Side-chain substitutions in an antibody Fv against a transposase domain

The target is a transposase IS200-like domain-containing protein: MGVTLRTNANIAFQCAYHVVWCPKYRRKVIGGRMERRLKEIIVEVIEEKGAWLIEMETMPDHVHLLVEVDPQYGVHKLVKAIKGRSSRLLREEFPWLRSRLPSLWTNSYFVATVGGAPLSVIKRYVETQKDR

The starting heavy and light chains, each numbered sequentially, are: VH: DVQLQESGPSLVKPSQTLSLTCSVTGDSTENGIWSWIRKFPGNRLEYMGFVIYEGNTSYNPSLKSRISITRDTSKNQYYLDLNSVTTEDTATYYCANHFKGYWGQGTLVTVSA VL: DIVLTQSPATLSVTPGNSVSLSCRASQSIVNTLHWYQQKSHESPRLLIKYAYMSLSGIPSRFSGSGSGTDFTLSINSVETEDFGMYFCQQTYSFSSTFGGGTKLEIK

A model of the two together, with the target as the first chain:
Amino acid sequence: MGVTLRTNANIAFQCAYHVVWCPKYRRKVIGGRMERRLKEIIVEVIEEKGAWLIEMETMPDHVHLLVEVDPQYGVHKLVKAIKGRSSRLLREEFPWLRSRLPSLWTNSYFVATVGGAPLSVIKRYVETQKDR
Amino acid sequence: DVQLQESGPSLVKPSQTLSLTCSVTGDSTENGIWSWIRKFPGNRLEYMGFVIYEGNTSYNPSLKSRISITRDTSKNQYYLDLNSVTTEDTATYYCANHFKGYWGQGTLVTVSA
Amino acid sequence: DIVLTQSPATLSVTPGNSVSLSCRASQSIVNTLHWYQQKSHESPRLLIKYAYMSLSGIPSRFSGSGSGTDFTLSINSVETEDFGMYFCQQTYSFSSTFGGGTKLEIK
């Protein structure tokens, strides 16, 4: 299932993605004030990069976004920007993250176009992050 | 401080093109989402569309055949062109980066013969 | 189009009392709902984004809640500077829309 383009006088902006990533070892570190700051940072990066946030859900052990991204910029660069800035800022603001984890996030993330992945595939991705 | 300022004519005749400029200071139009929003008499707000840093746009379908939003990053400005206006296009026009909470002061444009 | 229905249209309140303003969407918009205040002769002021995220500098008496189709802006202990129009906006789709507004006025 791919992105449907709308044509007009200007370039259409129609690439929507499910994006999921986890804290290192899938540790349950997302909550309270840290969760609130994480959401603020995600929104700030998305707005800075000109992406359009449709859905954001944070769980103790993973983050799930539904986001439309300019195909010329690309979802990979957006996710890297989010994970990089959030790791730096959150580890500064919440020192207990430094003592609990060698890094905030795993090295990977899950991505699929809208309609390209059933819920079971996303769930399996999250489940496999436990040891990483 | 980020400031947005609309400029352009306050009176436009029916069938002409309404052209407005948004001048931005304190932030760069090279980043983010830059929108035009209008408020009709009676306090109804309408989202008209936006342009992003790479020039891509999205427009309200009700305006699609008549609207163009463009930008000039060297001047740190972006623009609204609305073709074939009627008296129903009389409104206060705002430029905005509404996700960041930045709005211009608004400019009233009256469309009349 | 996603229709946002705000209620009540007008809300009269004595300063010091608390109020709740409603915004209902015609379909689920998850939490992509934003609240604005617009006082006479001013531009809209963003108060809350994504249902509950307050902007810096917004008084703590303002809070937002809800998800899906039903959203609420709460103002605890209304102050005289709070009078004006309140609008909700959805950004679930690129065809973003606004509610018709609630006028908050002194009783």
């Amino acid at each position: 299932m791919g992105v449907t383009l709308r044509t007009n006088a200007n370039i259409a902006f129609q690439c929507a993605y499910h994006v999921v990533w986890c804290p290192k070892y899938r540790r349950k570190v997302i909550g309270g004030r840290m969760e609130r700051r994480l959401k603020e940072i995600i929104v700030e990066v998305i707005e800075e990069k000109g992406a359009w946030l449709i859905e954001m859900e944070t769980m103790p052990d993973h983050v799930h976004l539904l986001v439309e991204v300019d195909p010329q910029y690309g979802v990979h660069k957006l996710v890297k920007a989010i994970k990089g800035r959030s790791s730096r800022l959150l580890r500064e603001e919440f020192p207990w993250l430094r003592s609990r984890l060698p890094s905030l996030w795993t090295n990977s993330y899950f991505v699929a176009t809208v309609g390209g992945a059933p819920l079971s595939v996303i769930k399996r991705y999250v489940e496999t992050q436990k040891d990483r | 401080d980020v400031q947005l300022q609309e400029s352009g004519p306050s009176l436009v005749k029916p069938s002409q093109t309404l052209s407005l400029t948004c001048s931005v200071t304190g932030d760069s139009t090279e980043n983010g989402i830059w929108s035009w929003i209008r408020k009709f008499p009676g306090n109804r707000l309408e989202y008209m569309g936006f342009v992003i840093y790479e020039g891509n746009t999205s427009y309200n379908p009700s305006l699609k055949s008549r609207i163009s939003i463009t930008r000039d990053t060297s001047k740190n400005q972006y623009y609204l062109d609305l073709n074939s206006v009627t008296t129903e296009d009389t409104a206060t026009y705002y430029c905005a980066n509404h996700f960041k909470g930045y709005w211009g002061q608004g400019t009233l444009v009256t469309v009349s013969a | 189009d996603i229709v946002l229905t705000q209620s009540p249209a007008t809300l009269s309140v004595t300063p010091g009392n608390s109020v709740s303003l409603s915004c209902r969407a015609s379909q689920s918009i998850v939490n992509t709902l934003h609240w604005y205040q617009q006082k006479s002769h001013e531009s809209p002021r963003l108060l809350i984004k994504y249902a509950y995220m307050s902007l810096s500098g917004i008084p703590s008496r303002f809070s937002g809640s809800g998800s899906g189709t039903d959203f609420t802006l709460s103002i605890n202990s209304v102050e005289t500077e709070d009078f004006g129009m309140y609008f909700c906006q959805q950004t679930y789709s690129f065809s973003s829309t606004f509610g018709g507004g609630t006028k908050l006025e002194i009783k």

All structures and effects described here come from computation rather than experiment.

The first mutant is light Thr91Arg. The CDR-L3 threonine packs against target Trp52 and makes a backbone hydrogen bond with it. With arginine in place, predicted engagement is worse than for the starting sequence, which remains the working design. No reliable pose emerges; the long, charged side chain may not fit beside the indole.

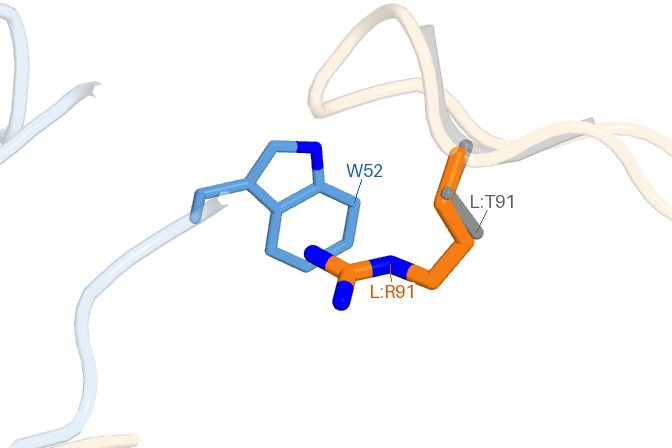
Light Thr91Arg overlaid on the earlier pose near target Trp52, with the old side chain gray, the new one orange and target residues blue. Each close-up shows one of several predicted models, with close polar atoms joined by dashes; a bond that most other predictions lack is treated as absent in the text.

Heavy Phe50Lys/light Ser93Glu replaces a ring lying against target Phe13 and Trp52 and a serine that grazes Trp52. Per the model, the pair probably lowers affinity, and it is dropped. The pose is uncertain, but charges plausibly suit this aromatic patch poorly.

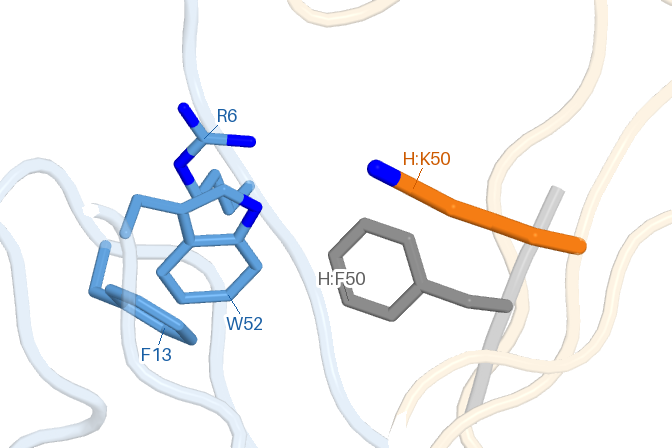
Heavy Phe50Lys with target Arg6, Phe13 and Trp52.

In heavy Gly32Gln/Asn56Trp, the glycine hydrogen-bonds to target Glu48, backbone to backbone, while the asparagine brushes target residues 11–13 and Asp70. This mutant is predicted to be a far worse binder and is discarded. Its placement is unresolved, and either enlargement could crowd the interface.

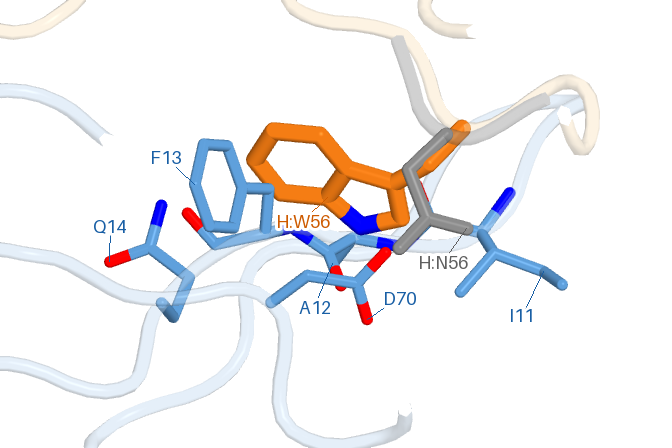
Heavy Asn56Trp overlaid on the earlier pose near target Ile11, Ala12, Phe13 and Asp70.

Heavy Glu54Tyr/Phe99Tyr changes a glutamate that touches target Gln72 near the like-charged Asp70, and a phenylalanine resting on target Glu47 and Trp52. The computed effect on binding is unfavorable, so neither is kept. Removing a repulsion might be expected to help, and without a dependable pose the loss goes unexplained.

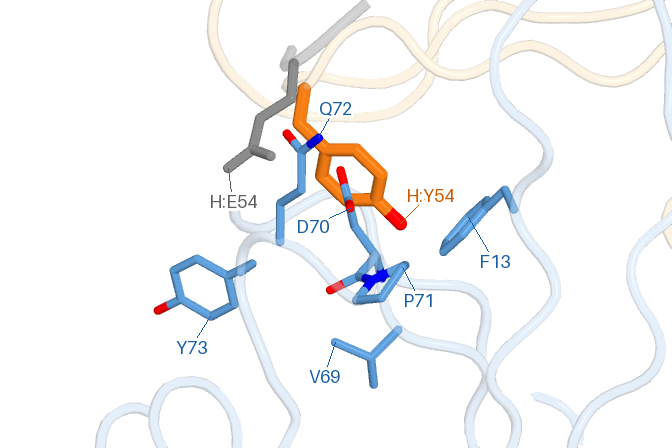
Heavy Glu54Tyr overlaid on the earlier pose near target Asp70, Gln72 and Tyr73.

Heavy Ile52Met alters a CDR-H2 residue packed against target Phe13 and Asp70. With methionine in place, modelled engagement is about the same, and the working design stands. Methionine only skims target Gly50 and Glu68, while light Tyr52 gains contact with target Arg36. The isoleucine's packing thus seems dispensable, or compensated elsewhere.

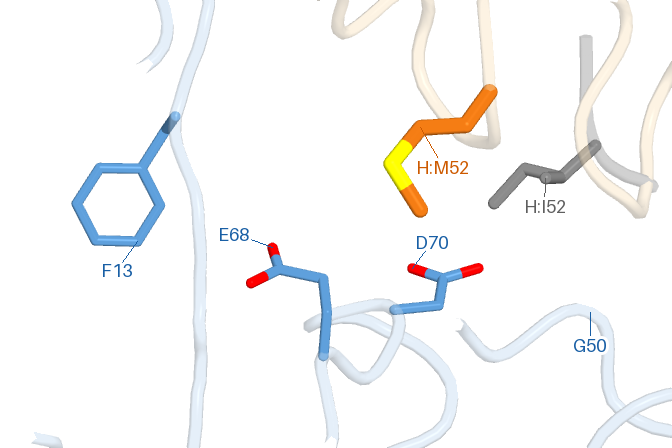
Heavy Ile52Met with target Phe13, Gly50, Glu68 and Asp70.

The next mutant combines heavy Thr57Ile/Lys100Arg with light Tyr50Lys. Thr57 hydrogen-bonds to target Asn10 and the Ile11 backbone, Lys100 scarcely reaches target Glu47, and Tyr50 covers target Val43 and Leu53. Per the model, affinity probably falls sharply, and the set is rejected. No trustworthy pose results. Putting a charge on a hydrophobic patch is one possible cause, losing the threonine hydroxyl another.

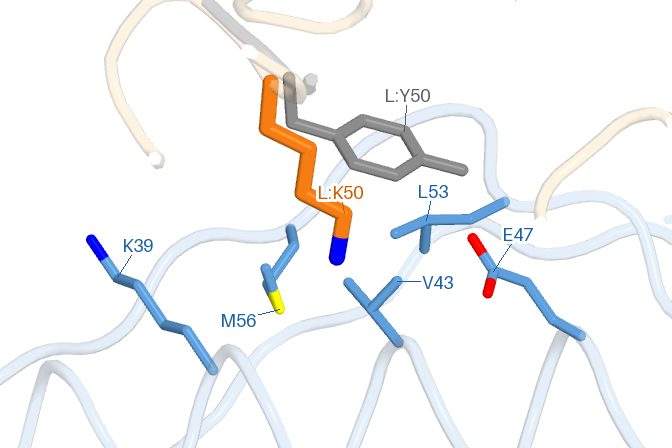
Light Tyr50Lys overlaid on the earlier pose near target Val43, Glu47 and Leu53.

Heavy Ile33Phe comes together with light Ser93Thr/Phe94Tyr. Ile33 contacts target Gly50 and Trp52, Ser93 grazes Trp52, and Phe94 lies against target Phe13, Trp52 and Glu68. The combination makes for a better predicted binder and becomes the working design. Phe33 packs on target Ala51 and Trp52, while Thr93 stays marginal. Tyr94 touches target Arg6, Trp52 and Glu68 and hydrogen-bonds to Glu68, and heavy Glu54 no longer sits close to target Asp70. Aromatic packing and the added hydroxyl may both contribute, though neither is tested alone.

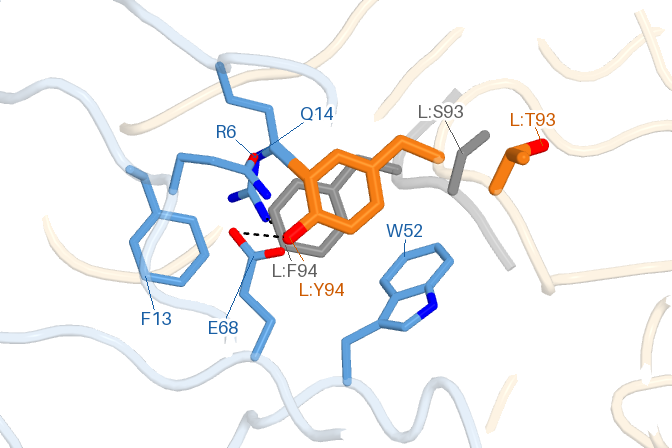
Light Ser93Thr/Phe94Tyr with target Arg6, Phe13, Trp52 and Glu68.

Light Val30Ser changes a CDR-L1 residue that rests on target Glu55. The computed effect is favorable, and the substitution is carried forward. Serine keeps that contact as the pose shifts, and light Ser95 meets target Ala9. A small polar group probably suits the neighboring carboxylate better than valine does.

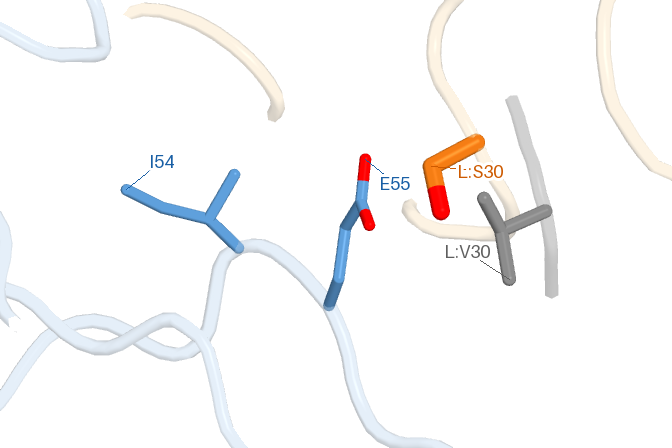
Light Val30Ser with target Ile54 and Glu55.

Light Thr93Ile replaces a residue in glancing contact with target Ala9, Ala12 and Trp52. With isoleucine in place, predicted engagement is worse, so threonine stays. The Fv moves: Ile93 packs against target Phe13 and light Met53 against target Glu40, but light Ser95 leaves target Ala9. The added hydrophobic contact apparently does not repay the rearrangement.

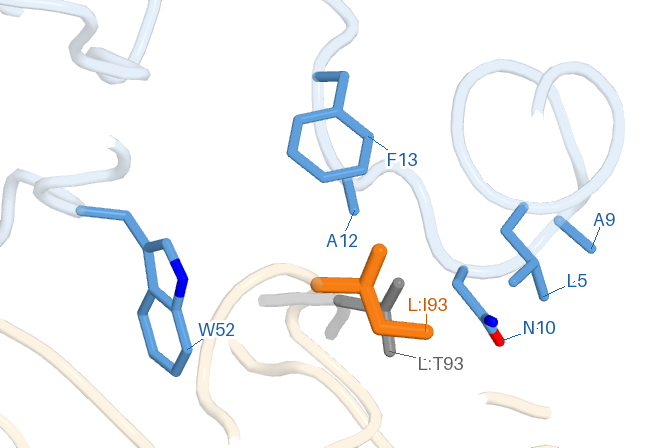
Light Thr93Ile with target Ala9, Ala12, Phe13 and Trp52.

In light Tyr94Glu/Ser95Gly, the tyrosine hydrogen-bonds to target Arg6 and Glu68 and packs on Trp52 and Glu68, while the serine touches target Ala9. Per the model, the pair probably weakens binding, and it is set aside. Glu94 forms a salt bridge with Arg6, and Gly95 makes no lasting contact. The shifted pose adds hydrogen bonds from heavy Tyr53 to the target Lys49 backbone and from light Ser30 to target Glu55. These gains may not cover the loss of the ring against Trp52, although glycine could also loosen the loop.

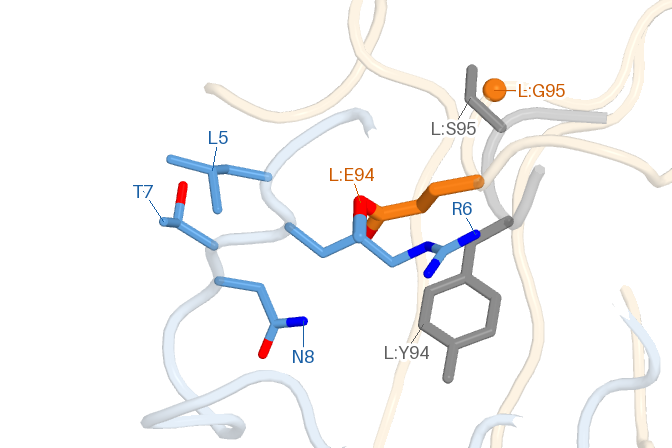
Light Tyr94Glu/Ser95Gly near target Arg6, Thr7 and Asn8, with the earlier binder overlaid on the new pose.

Light Thr32Arg replaces a CDR-L1 threonine packed against target Ile54. It makes for a far worse predicted binder and is not retained. The model finds no convincing pose, perhaps because arginine is too long to fit against this target strand.

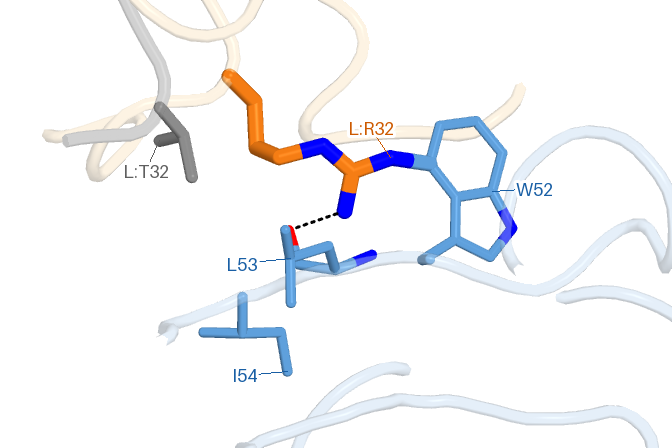
Light Thr32Arg with target Trp52, Leu53 and Ile54.

Light Thr32Asn/Ser96Ile changes the same threonine along with a CDR-L3 serine that has no stable target contact. The computed effect is favorable, and this becomes the working design. Asn32 hydrogen-bonds to the backbone of target Leu53 and Ile54, and Ile96 packs against target Trp52. As the pose adjusts, heavy Glu54 leaves target Gln72 and light Ser95 leaves target Ala9. A short amide suits exposed strand backbone and a branched hydrocarbon suits an indole, so either could explain the gain.

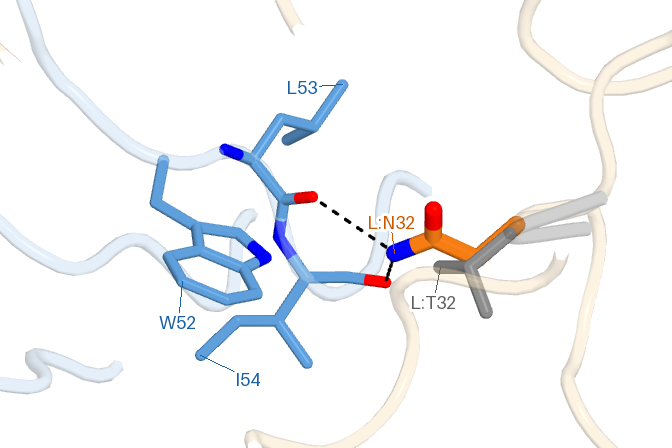
Light Thr32Asn near target Trp52, Leu53 and Ile54, with the earlier binder overlaid on the new pose.

Heavy Thr57Ile/light Met53Tyr alters a threonine now just brushing target Asn10 and Ile11, and a methionine lying on target Lys39 and Val43. With both in place, modelled engagement is far worse, and the pair is dropped. Ile57 has no persistent contact, and Tyr53 keeps only Lys39. The pose shifts, breaking the salt bridge from light Lys49 to target Glu47 and the packing of light Tyr94 on target Glu68. The rigid ring may fit the helix less well than flexible methionine, but Thr57Ile, present in both this and an earlier large loss, is also suspect.

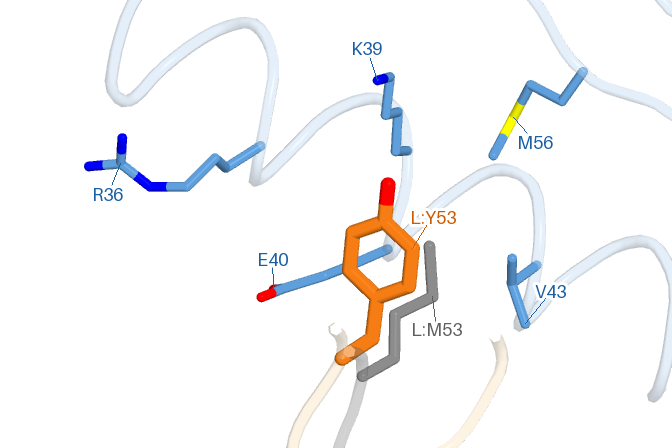
Light Met53Tyr with target Lys39, Glu40 and Val43.

Light Thr91Ser removes a methyl group from the residue that packs against target Trp52 and shares a backbone hydrogen bond with it. Per the model, this probably boosts affinity, and it is adopted. Serine preserves both interactions, and heavy Tyr53 gains a hydrogen bond to target Glu68. Together with the arginine result, this suggests that room here is tight.

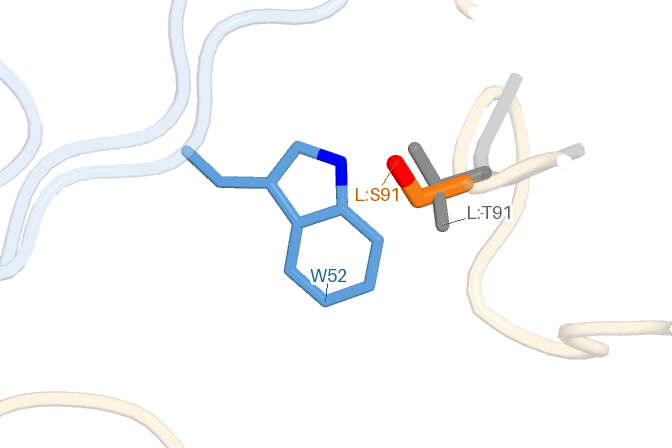
Light Thr91Ser with target Trp52.

The best design therefore carries heavy Ile33Phe and light Val30Ser/Thr32Asn/Thr91Ser/Ser93Thr/Phe94Tyr/Ser96Ile. Its interface is modelled with confidence, and it is predicted to bind far better than the start.

Its sequence is: VH: DVQLQESGPSLVKPSQTLSLTCSVTGDSTENGFWSWIRKFPGNRLEYMGFVIYEGNTSYNPSLKSRISITRDTSKNQYYLDLNSVTTEDTATYYCANHFKGYWGQGTLVTVSA VL: DIVLTQSPATLSVTPGNSVSLSCRASQSISNNLHWYQQKSHESPRLLIKYAYMSLSGIPSRFSGSGSGTDFTLSINSVETEDFGMYFCQQSYTYSITFGGGTKLEIK

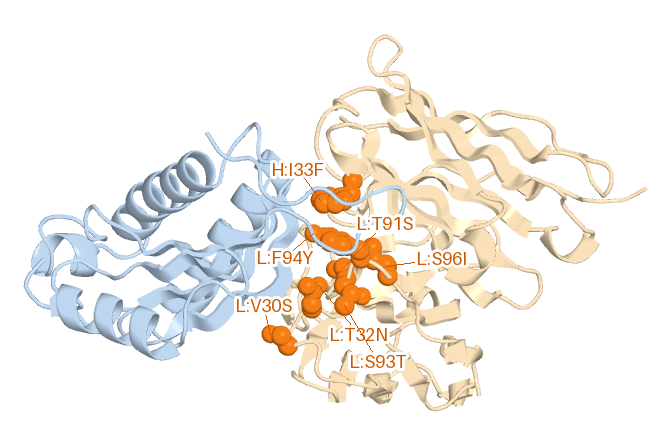
The final complex, with the target pale blue, the binder pale orange and side chains that differ from the start as orange spheres.

The predictions favor a binder that surrounds target Trp52 with aromatic and aliphatic side chains: heavy Phe33, Phe50 and Phe99, and light Tyr94 and Ile96, with a small serine at light 91. Along the adjoining target strand they favor compact polar residues, with light Asn32 bonding to the Leu53 and Ile54 backbone and light Ser30 beside Glu55. Tyrosine hydroxyls serve the target's carboxylates, light Tyr92 at Glu55, and light Tyr94 and heavy Tyr53 at Glu68. At the target helix, light Tyr50 and Met53 cover Val43 while light Lys49 pairs with Glu47.

The predictions disfavor arginine at light 32 or 91 and isoleucine at light 93. Less certainly, because these were tested only in combination, they argue against isoleucine at heavy 57, added bulk at heavy 32, heavy 56 or light 53, and trading an interface aromatic ring for a charge.